# Mutating a nanobody against a cyclin-dependent kinases regulatory subunit

The target was the cyclin-dependent kinases regulatory subunit from Bicyclus anynana.

Target sequence: MASDITHSYTYEDNEYKYMHVSVSLSLRRKIPKDRLMTETEWRFLGVMLPAGWEHYMIHRPEPHILLFRCKKNK

Starting nanobody, numbered sequentially along the chain: QVQLQESGGGLVQAGGSLRLSCAASGSISGISIMGWYRQAPGKQRELVAHSVGKYLTHYADSVKGRFTISRDNAKNTVYLQMNSLKPEDTAVYYCNAVVQLRGGRFERYWGQGTQVTVSS

Structure prediction before any mutation:
């Protein structure tokens, strides 16, 4: 099924799990240009991730690719 | 409809090299994510490598330094160069692509797989 949002692989380092989320052009216009989104904001866009994930960095060369991470448990 | 065609698998001795190709065809505006997964007998399918957009590339720890993913966006094709192959790399390798359709929405496709067998 076609979607406005797609998720990449998950990868990790010693402290965090990471994921990239790409959004369609129509959703791109709703993303703040110069700040990170709150959990409420990206859930409202339709990004569906478990509790503990955060929008943590802006990927300026490709702003439609959102960068998420989640702190690993121990 | 979009189709993915893998090629380049085969039998090779340990220490050897293979290059896999995956070409996407059909009505697409572009490719957002392309990648390679593998599944050995009795194991779960695992990510080997993928690229996201133009600049984001990641590899499984077990293949870092030996495998290189690349793409040719003009041909909608992704490549996996596999060097210094080990018997542990034996698996069916699958291409996966998330394409952007006209209208800007995304859809995910899998290839049928290509066997890679590394003998000692």
């Amino acid at each position: 099924m076609a979607s406005d949002i797609t998720h990449s692989y998950t990868y990790e380092d010693n402290e965090y799990k990471y994921m990239h989320v790409s959004v369609s052009l129509s959703l791109r216009r709703k993303i703040p240009k110069d700040r990170l989104m709150t959990e409420t904001e990206w859930r409202f866009l339709g990004v569906m991730l478990p509790a503990g994930w955060e929008h943590y960095m802006i990927h300026r060369p490709e702003p439609h690719i959102l960068l998420f991470r989640c702190k690993k448990n121990k | 409809q979009v189709q993915l065609q893998e090629s380049g698998g085969g039998l090779v001795q340990a220490g050897g090299s293979l290059r896999l190709s995956c070409a996407a065809s059909g009505s697409i505006s572009g490719i957002s994510i392309m990648g390679w997964y593998r599944q050995a007998p009795g194991k779960q399918r695992e990510l080997v490598a993928h690229s996201v957009g133009k600049y984001l590339t990641h590899y499984a720890d077990s293949v870092k330094g030996r495998f290189t993913i690349s793409r040719d966006n003009a041909k909608n094709t992704v490549y996996l160069q596999m060097n210094s192959l080990k018997p542990e790399d034996t698996a069916v390798y699958y291409c996966n692509a998330v394409v952007q359709l006209r209208g800007g929405r995304f859809e995910r496709y899998w290839g049928q797989g290509t066997q890679v067998t590394v003998s000692s």

Structures and binding outcomes alike were predictions from a modelled interface, not measurements.

## Trial 1: Ser29Phe, Ile33Glu and Val52Ile

Ser29Phe, Ile33Glu and Val52Ile made the nanobody far more likely to bind, by the model, and this variant became the parent for further mutations. In CDR1, Ile33 had rested against target Ser8, whereas Glu33 hydrogen-bonded to target His20, a suitable partner for a carboxylate. In CDR2, Ile52 kept valine's contacts with target His20 and Ile65 while offering more hydrophobic surface. Position 29 in CDR1 had no lasting contact before or after. The new hydrogen bond may have helped, but no mutation was tested alone.

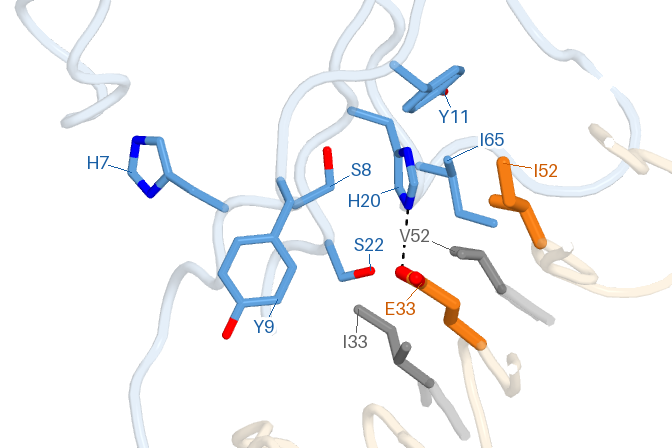
Val52Ile and Ile33Glu, with old side chains in gray, new ones in orange, and target residues including Ser8, His20 and Ile65 in blue. In every panel, a dashed line is a polar contact in that particular model; the description keeps to bonds found in a majority of the models.

## Trial 2: Arg108Tyr

With Arg108Tyr in CDR3, the modelled interface deteriorated sharply, and the parent stayed. Tyrosine preserved the hydrogen bond to the backbone of target His7 but lay against target Thr6 instead of Tyr9. Binder Glu107 also lost its bond to the backbone of target Met1. Arginine's long, flexible chain may have been better at reaching target His7 and Tyr9 together.

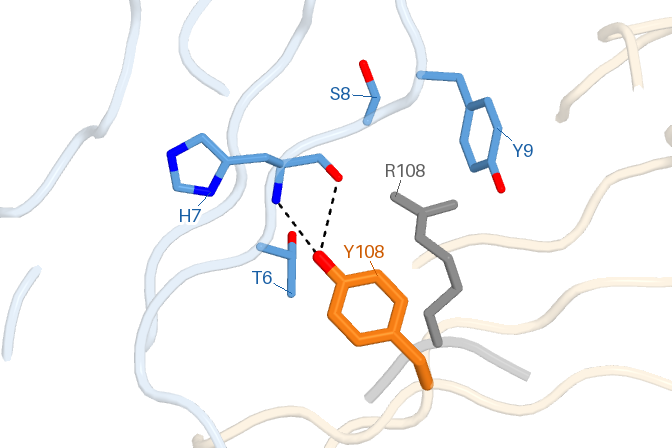
Arg108Tyr beside target Thr6, His7, Ser8 and Tyr9.

## Trial 3: Phe106Thr

Phe106Thr left the modelled interface about as good as the parent's and was not kept. This CDR3 position gave up its packing against target Ser22, Val23 and Ser24, retained its backbone bond with target Ser3, and gained hydrogen bonds to target Thr6. Binder Gly104 added a backbone bond with target Leu25. Polar contacts plausibly made up for the missing ring.

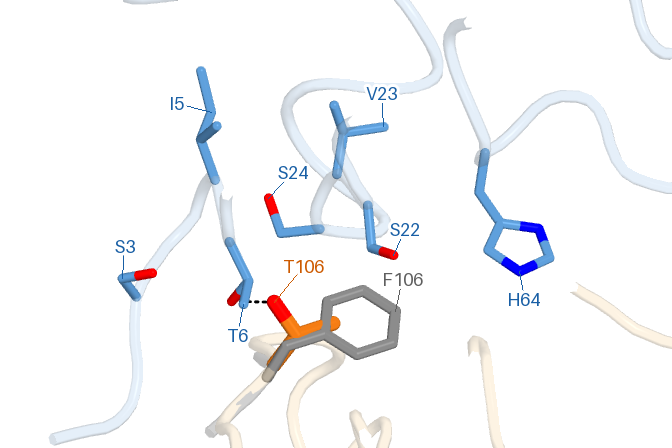
Phe106Thr among target Ser3, Thr6, Ser22, Val23 and Ser24.

## Trial 4: Leu56Met, Phe106Trp and Arg108His

By the model, Leu56Met, Phe106Trp and Arg108His left the likelihood of binding essentially unchanged, so the parent remained. Met56 in CDR2 touched target His59 and Leu67 as leucine had, and His108 reproduced arginine's contacts with target His7 and Tyr9. Trp106 lost the bond to target Ser3 but reached target His64 and hydrogen-bonded to target Thr6 and Val23. Gains and losses may have cancelled.

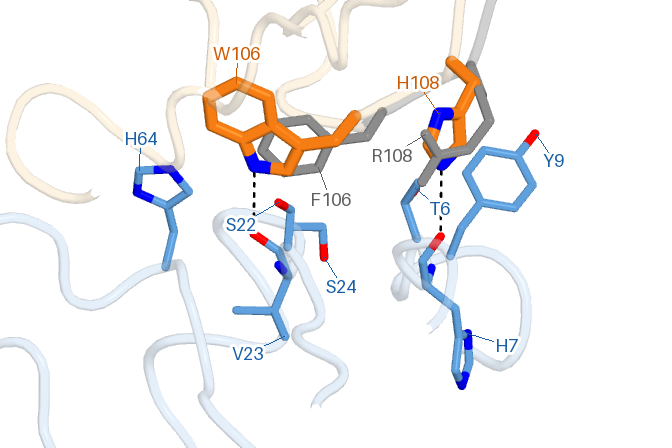
Phe106Trp and Arg108His with target Thr6, His7, Tyr9, Val23 and His64.

## Trial 5: Lys54Glu, Glu107Ala and Arg108Gln

Lys54Glu, Glu107Ala and Arg108Gln made binding much less likely in the model and were discarded. Glu54 in CDR2 kept its backbone bond to target Glu62 but brought two negative charges close together. In CDR3, Ala107 and Gln108 only grazed the surface, losing the hydrogen bonds to target Met1 and His7, respectively. Both repulsion and lost anchoring could have contributed.

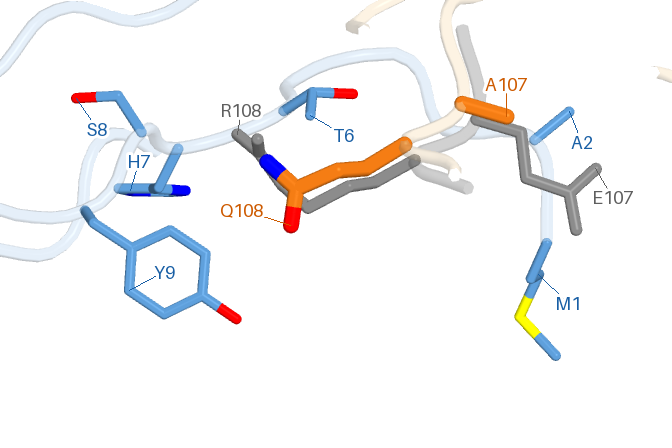
Arg108Gln and Glu107Ala near target Met1, Ala2, His7 and Tyr9.

## Trial 6: Val98Gly

Val98Gly caused the modelled interface to deteriorate and was dropped. The CDR3 valine had sat against target Thr6, while glycine made no stable contact. Binder Ser32 also lost its hydrogen bond to target Ser22. Removing the branched side chain probably cost packing and may have loosened the loop.

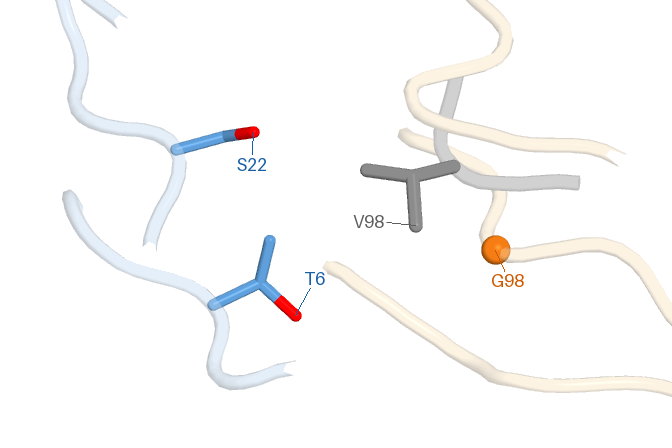
Val98Gly with target Thr6 and Ser22.

## Trial 7: Leu56Val, Arg105Lys and Phe106Ile

The variant carrying Leu56Val, Arg105Lys and Phe106Ile was far less likely to bind, by the model, and was set aside. The shorter Val56 no longer reached target His59 or Leu67. Lys105 in CDR3 preserved the salt bridge to target Asp4, while Ile106 kept the bond to target Ser3 and shifted some packing toward target Asp4, Ile5 and Thr6. The gap at binder position 56 was a plausible cause, though not isolated.

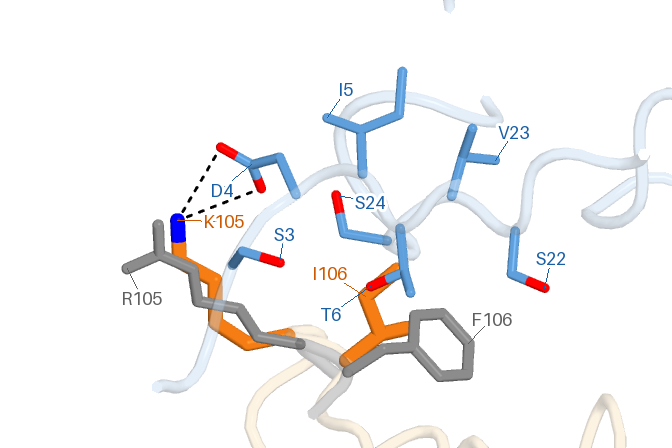
Phe106Ile and Arg105Lys beside target Ser3, Asp4, Thr6 and Val23.

## Trial 8: Tyr55Phe, Leu56Pro and Gln100Leu

After Tyr55Phe, Leu56Pro and Gln100Leu, the modelled interface deteriorated severely, and the parent was retained. The variant could not be placed reliably, so its contacts were unknown. In the parent, Tyr55 in CDR2 lay against target His59, Pro61 and Glu62, while Gln100 in CDR3 only brushed target Leu25. Proline might have distorted CDR2 by restricting its backbone.

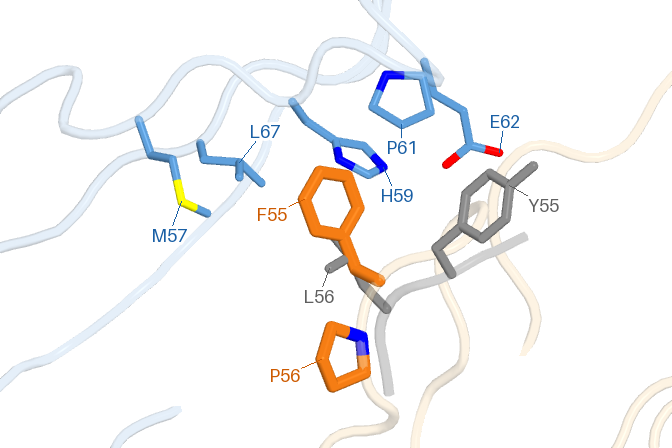
Tyr55Phe and Leu56Pro laid onto the parent's pose, near target His59, Pro61, Glu62 and Leu67.

## Trial 9: Gly53Thr, Tyr55Gln and Leu56Phe

Gly53Thr, Tyr55Gln and Leu56Phe, all in CDR2, greatly lowered the predicted likelihood of binding and were rejected. No dependable binding geometry emerged to explain this. Gly53 had lightly touched target Glu62 and Ile65, so added bulk there or at binder position 56 may have crowded the site, while Gln55 removed an aromatic packing surface.

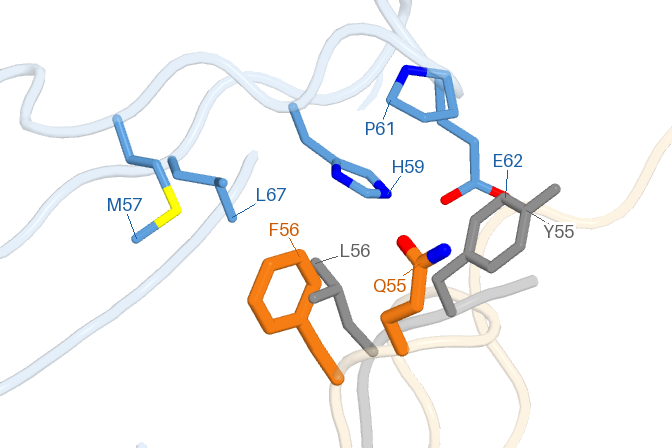
Leu56Phe and Tyr55Gln with target His59, Pro61, Glu62 and Leu67.

## Trial 10: Phe106Ala

Phe106Ala was less likely to bind than the parent, by the model, and was not adopted. Alanine merely skimmed target Thr6, losing both the bond with target Ser3 and the packing against target Ser22, Val23 and Ser24. Unlike threonine, it had no hydroxyl, which may explain why it failed to compensate for the ring.

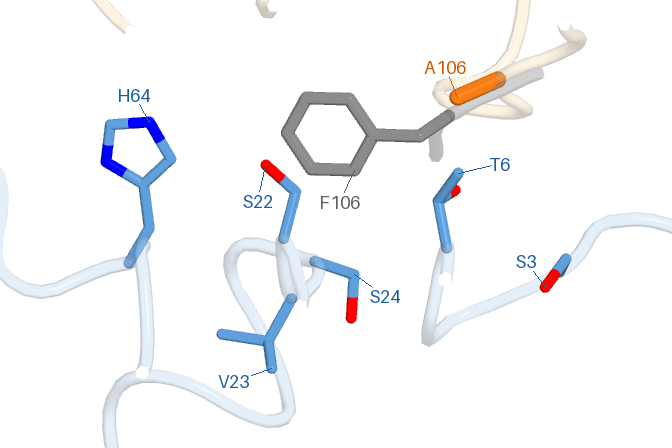
Phe106Ala among target Ser3, Thr6, Ser22, Val23 and Ser24.

## Trial 11: Gly104Tyr

A large deterioration of the modelled interface followed Gly104Tyr, leaving the parent in place. This CDR3 glycine had hardly contacted target Ser24 and Leu25. Tyrosine did pack against target Leu25, although binder Arg105 lost its packing against target Asp4. These contacts did not explain so large a drop, and the loop may have needed glycine's backbone freedom.

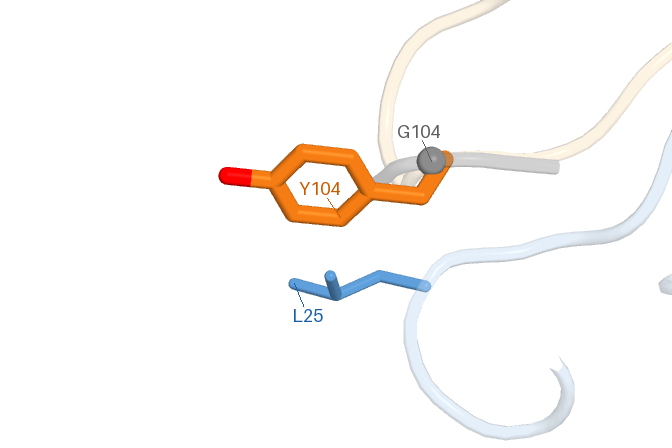
Gly104Tyr next to target Leu25.

## Trial 12: Arg105His

Arg105His made the nanobody less likely to bind in the model and was not carried forward. Arginine had stretched along target Ala2, Ser3 and Asp4, forming a salt bridge with the aspartate. Histidine touched only target Ser3. Being shorter and mostly uncharged, it was presumably a poorer partner for the acid.

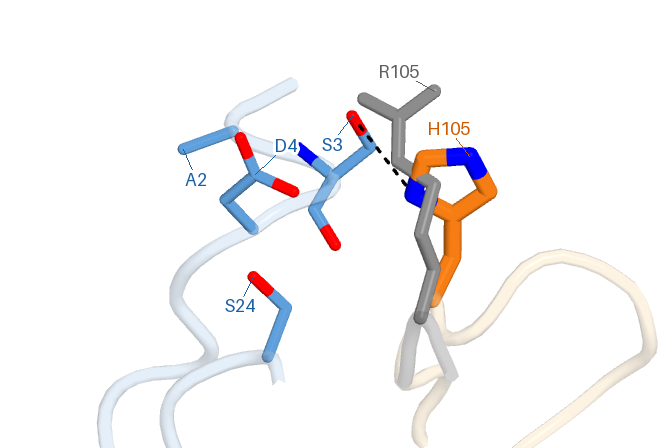
Arg105His beside target Ala2, Ser3 and Asp4.

## Trial 13: Gly104Asn

The modelled interface deteriorated with Gly104Asn, so the parent stood. Asparagine made only glancing contact with target Ser24 and Leu25, as glycine had, but neighbouring binder Arg105 lost its packing and salt bridge with target Asp4. Together with Gly104Tyr, this suggested that a side chain here disturbed the loop.

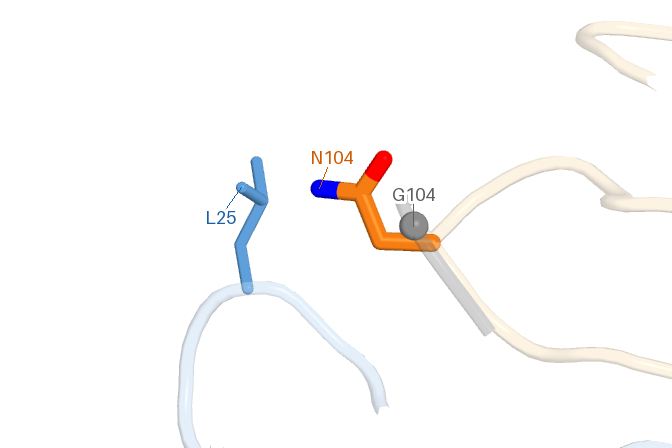
Gly104Asn near target Leu25.

## Trial 14: Ile52Leu, Tyr55His and Leu56Ile

Combining Ile52Leu, Tyr55His and Leu56Ile made binding far less likely, by the model, and none was kept. The parent's residues had covered target His20, His59, Pro61, Glu62, Ile65 and Leu67, but the variant had no trustworthy placement to compare. Two mutations only moved a side-chain branch, so CDR2 may have depended on exact shape, on its tyrosine, or on both.

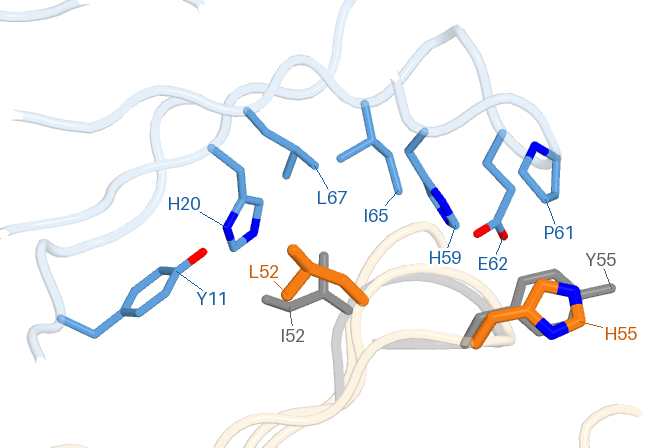
Ile52Leu and Tyr55His with target His20, His59, Pro61, Glu62 and Ile65.

## Trial 15: Leu56Ser, Phe106Gln and Glu107Leu

Under Leu56Ser, Phe106Gln and Glu107Leu, the modelled interface deteriorated steeply, and the variant was dropped. Its position on the target was too uncertain to assign contacts. Two hydrophobic packing residues had become polar, and the glutamate that bonded to target Met1 had become hydrophobic, possibly weakening CDR2 and CDR3 contacts at once.

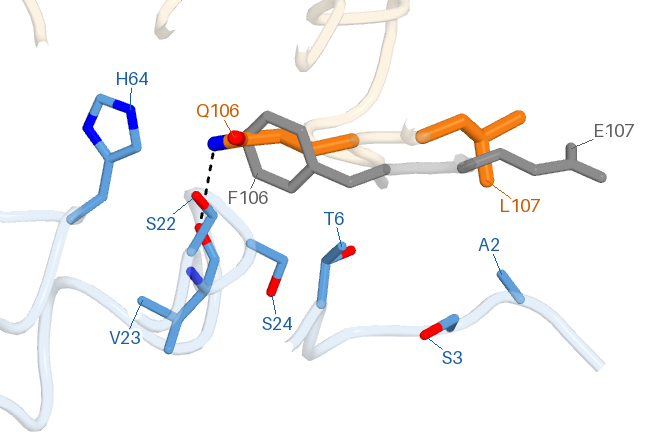
Phe106Gln and Glu107Leu near target Ala2, Ser3, Ser22 and Val23.

## Trial 16: Ser32Arg, Glu33Ala and Leu56Met

Ser32Arg, Glu33Ala and Leu56Met gave a design much less likely to bind, according to the model, and the parent remained. No convincing complex emerged. In the parent's CDR1, Ser32 and Glu33 had hydrogen-bonded to target Ser22 and His20, respectively. Since Met56 had appeared in the neutral trial 4, the CDR1 mutations were the likelier cause.

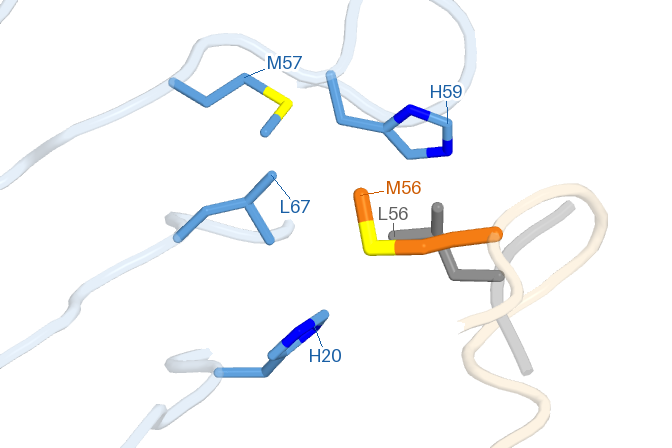
Leu56Met with target His20, Met57, His59 and Leu67.

## Trial 17: Phe106Tyr

With Phe106Tyr, the modelled interface improved, and the mutation was kept. Tyrosine retained the bond with target Ser3 and the packing against target Ser22, Val23 and Ser24, adding contact with target His64 and a backbone hydrogen bond to target Thr6. Binder Gly104 also bonded with target Leu25, and binder Ile52 reached target Tyr11. Tyrosine seemed to combine phenylalanine's packing with several contacts seen with threonine, though no bond was traced to its hydroxyl.

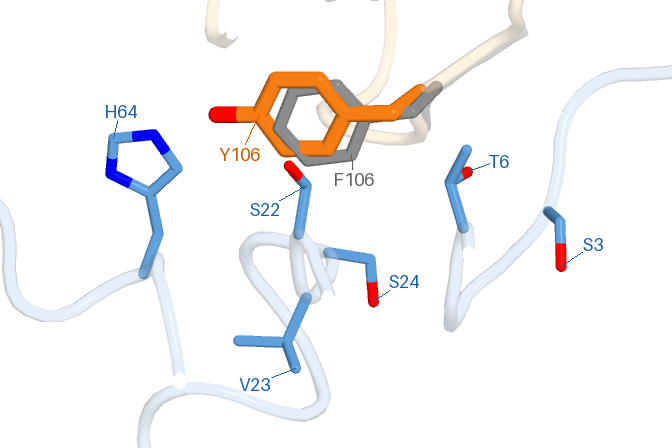
Phe106Tyr among target Ser3, Thr6, Ser22, Val23, Ser24 and His64.

## The resulting design and what the target wanted

The best design carried Ser29Phe, Ile33Glu, Val52Ile and Phe106Tyr. It had a confidently predicted interface and, by the model, was far more likely to bind than the starting nanobody.

Final sequence: QVQLQESGGGLVQAGGSLRLSCAASGSIFGISEMGWYRQAPGKQRELVAHSIGKYLTHYADSVKGRFTISRDNAKNTVYLQMNSLKPEDTAVYYCNAVVQLRGGRYERYWGQGTQVTVSS

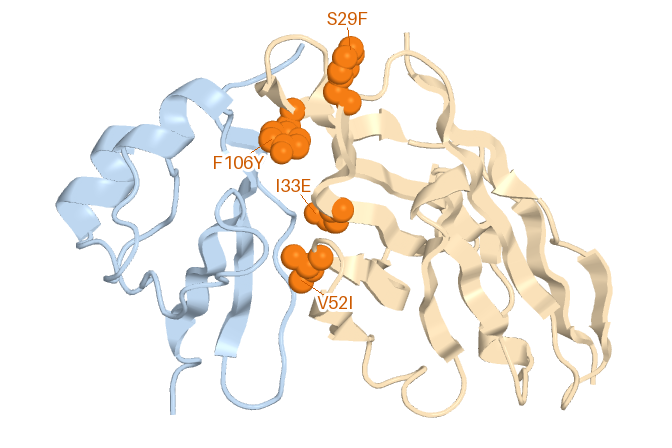
The whole final complex, with the target in pale blue, the binder in pale orange and side chains differing from the start as orange spheres.

Single mutations gave the clearest evidence in the binder's CDR3. The predictions favored valine at 98 against target Thr6, glycine at 104, a long cationic side chain at 105 beside target Asp4, and arginine over tyrosine at 108. Binder position 106 did best with tyrosine, tolerated threonine and suffered with alanine.

Evidence elsewhere came from combined mutations and was less certain. The favored binder offered hydrogen-bonding side chains at 32, 33 and 107, facing target Ser22, His20 and Met1, respectively. Its Ile52, Tyr55 and Leu56 supplied aliphatic and aromatic packing around target His59, Pro61, Ile65 and Leu67.

The predictions argued against adding a side chain at binder position 104 or removing the one at 98. More tentatively, they disfavored an acid at 54 beside target Glu62, a short residue or proline at 56, and reshaping several CDR2 residues at once.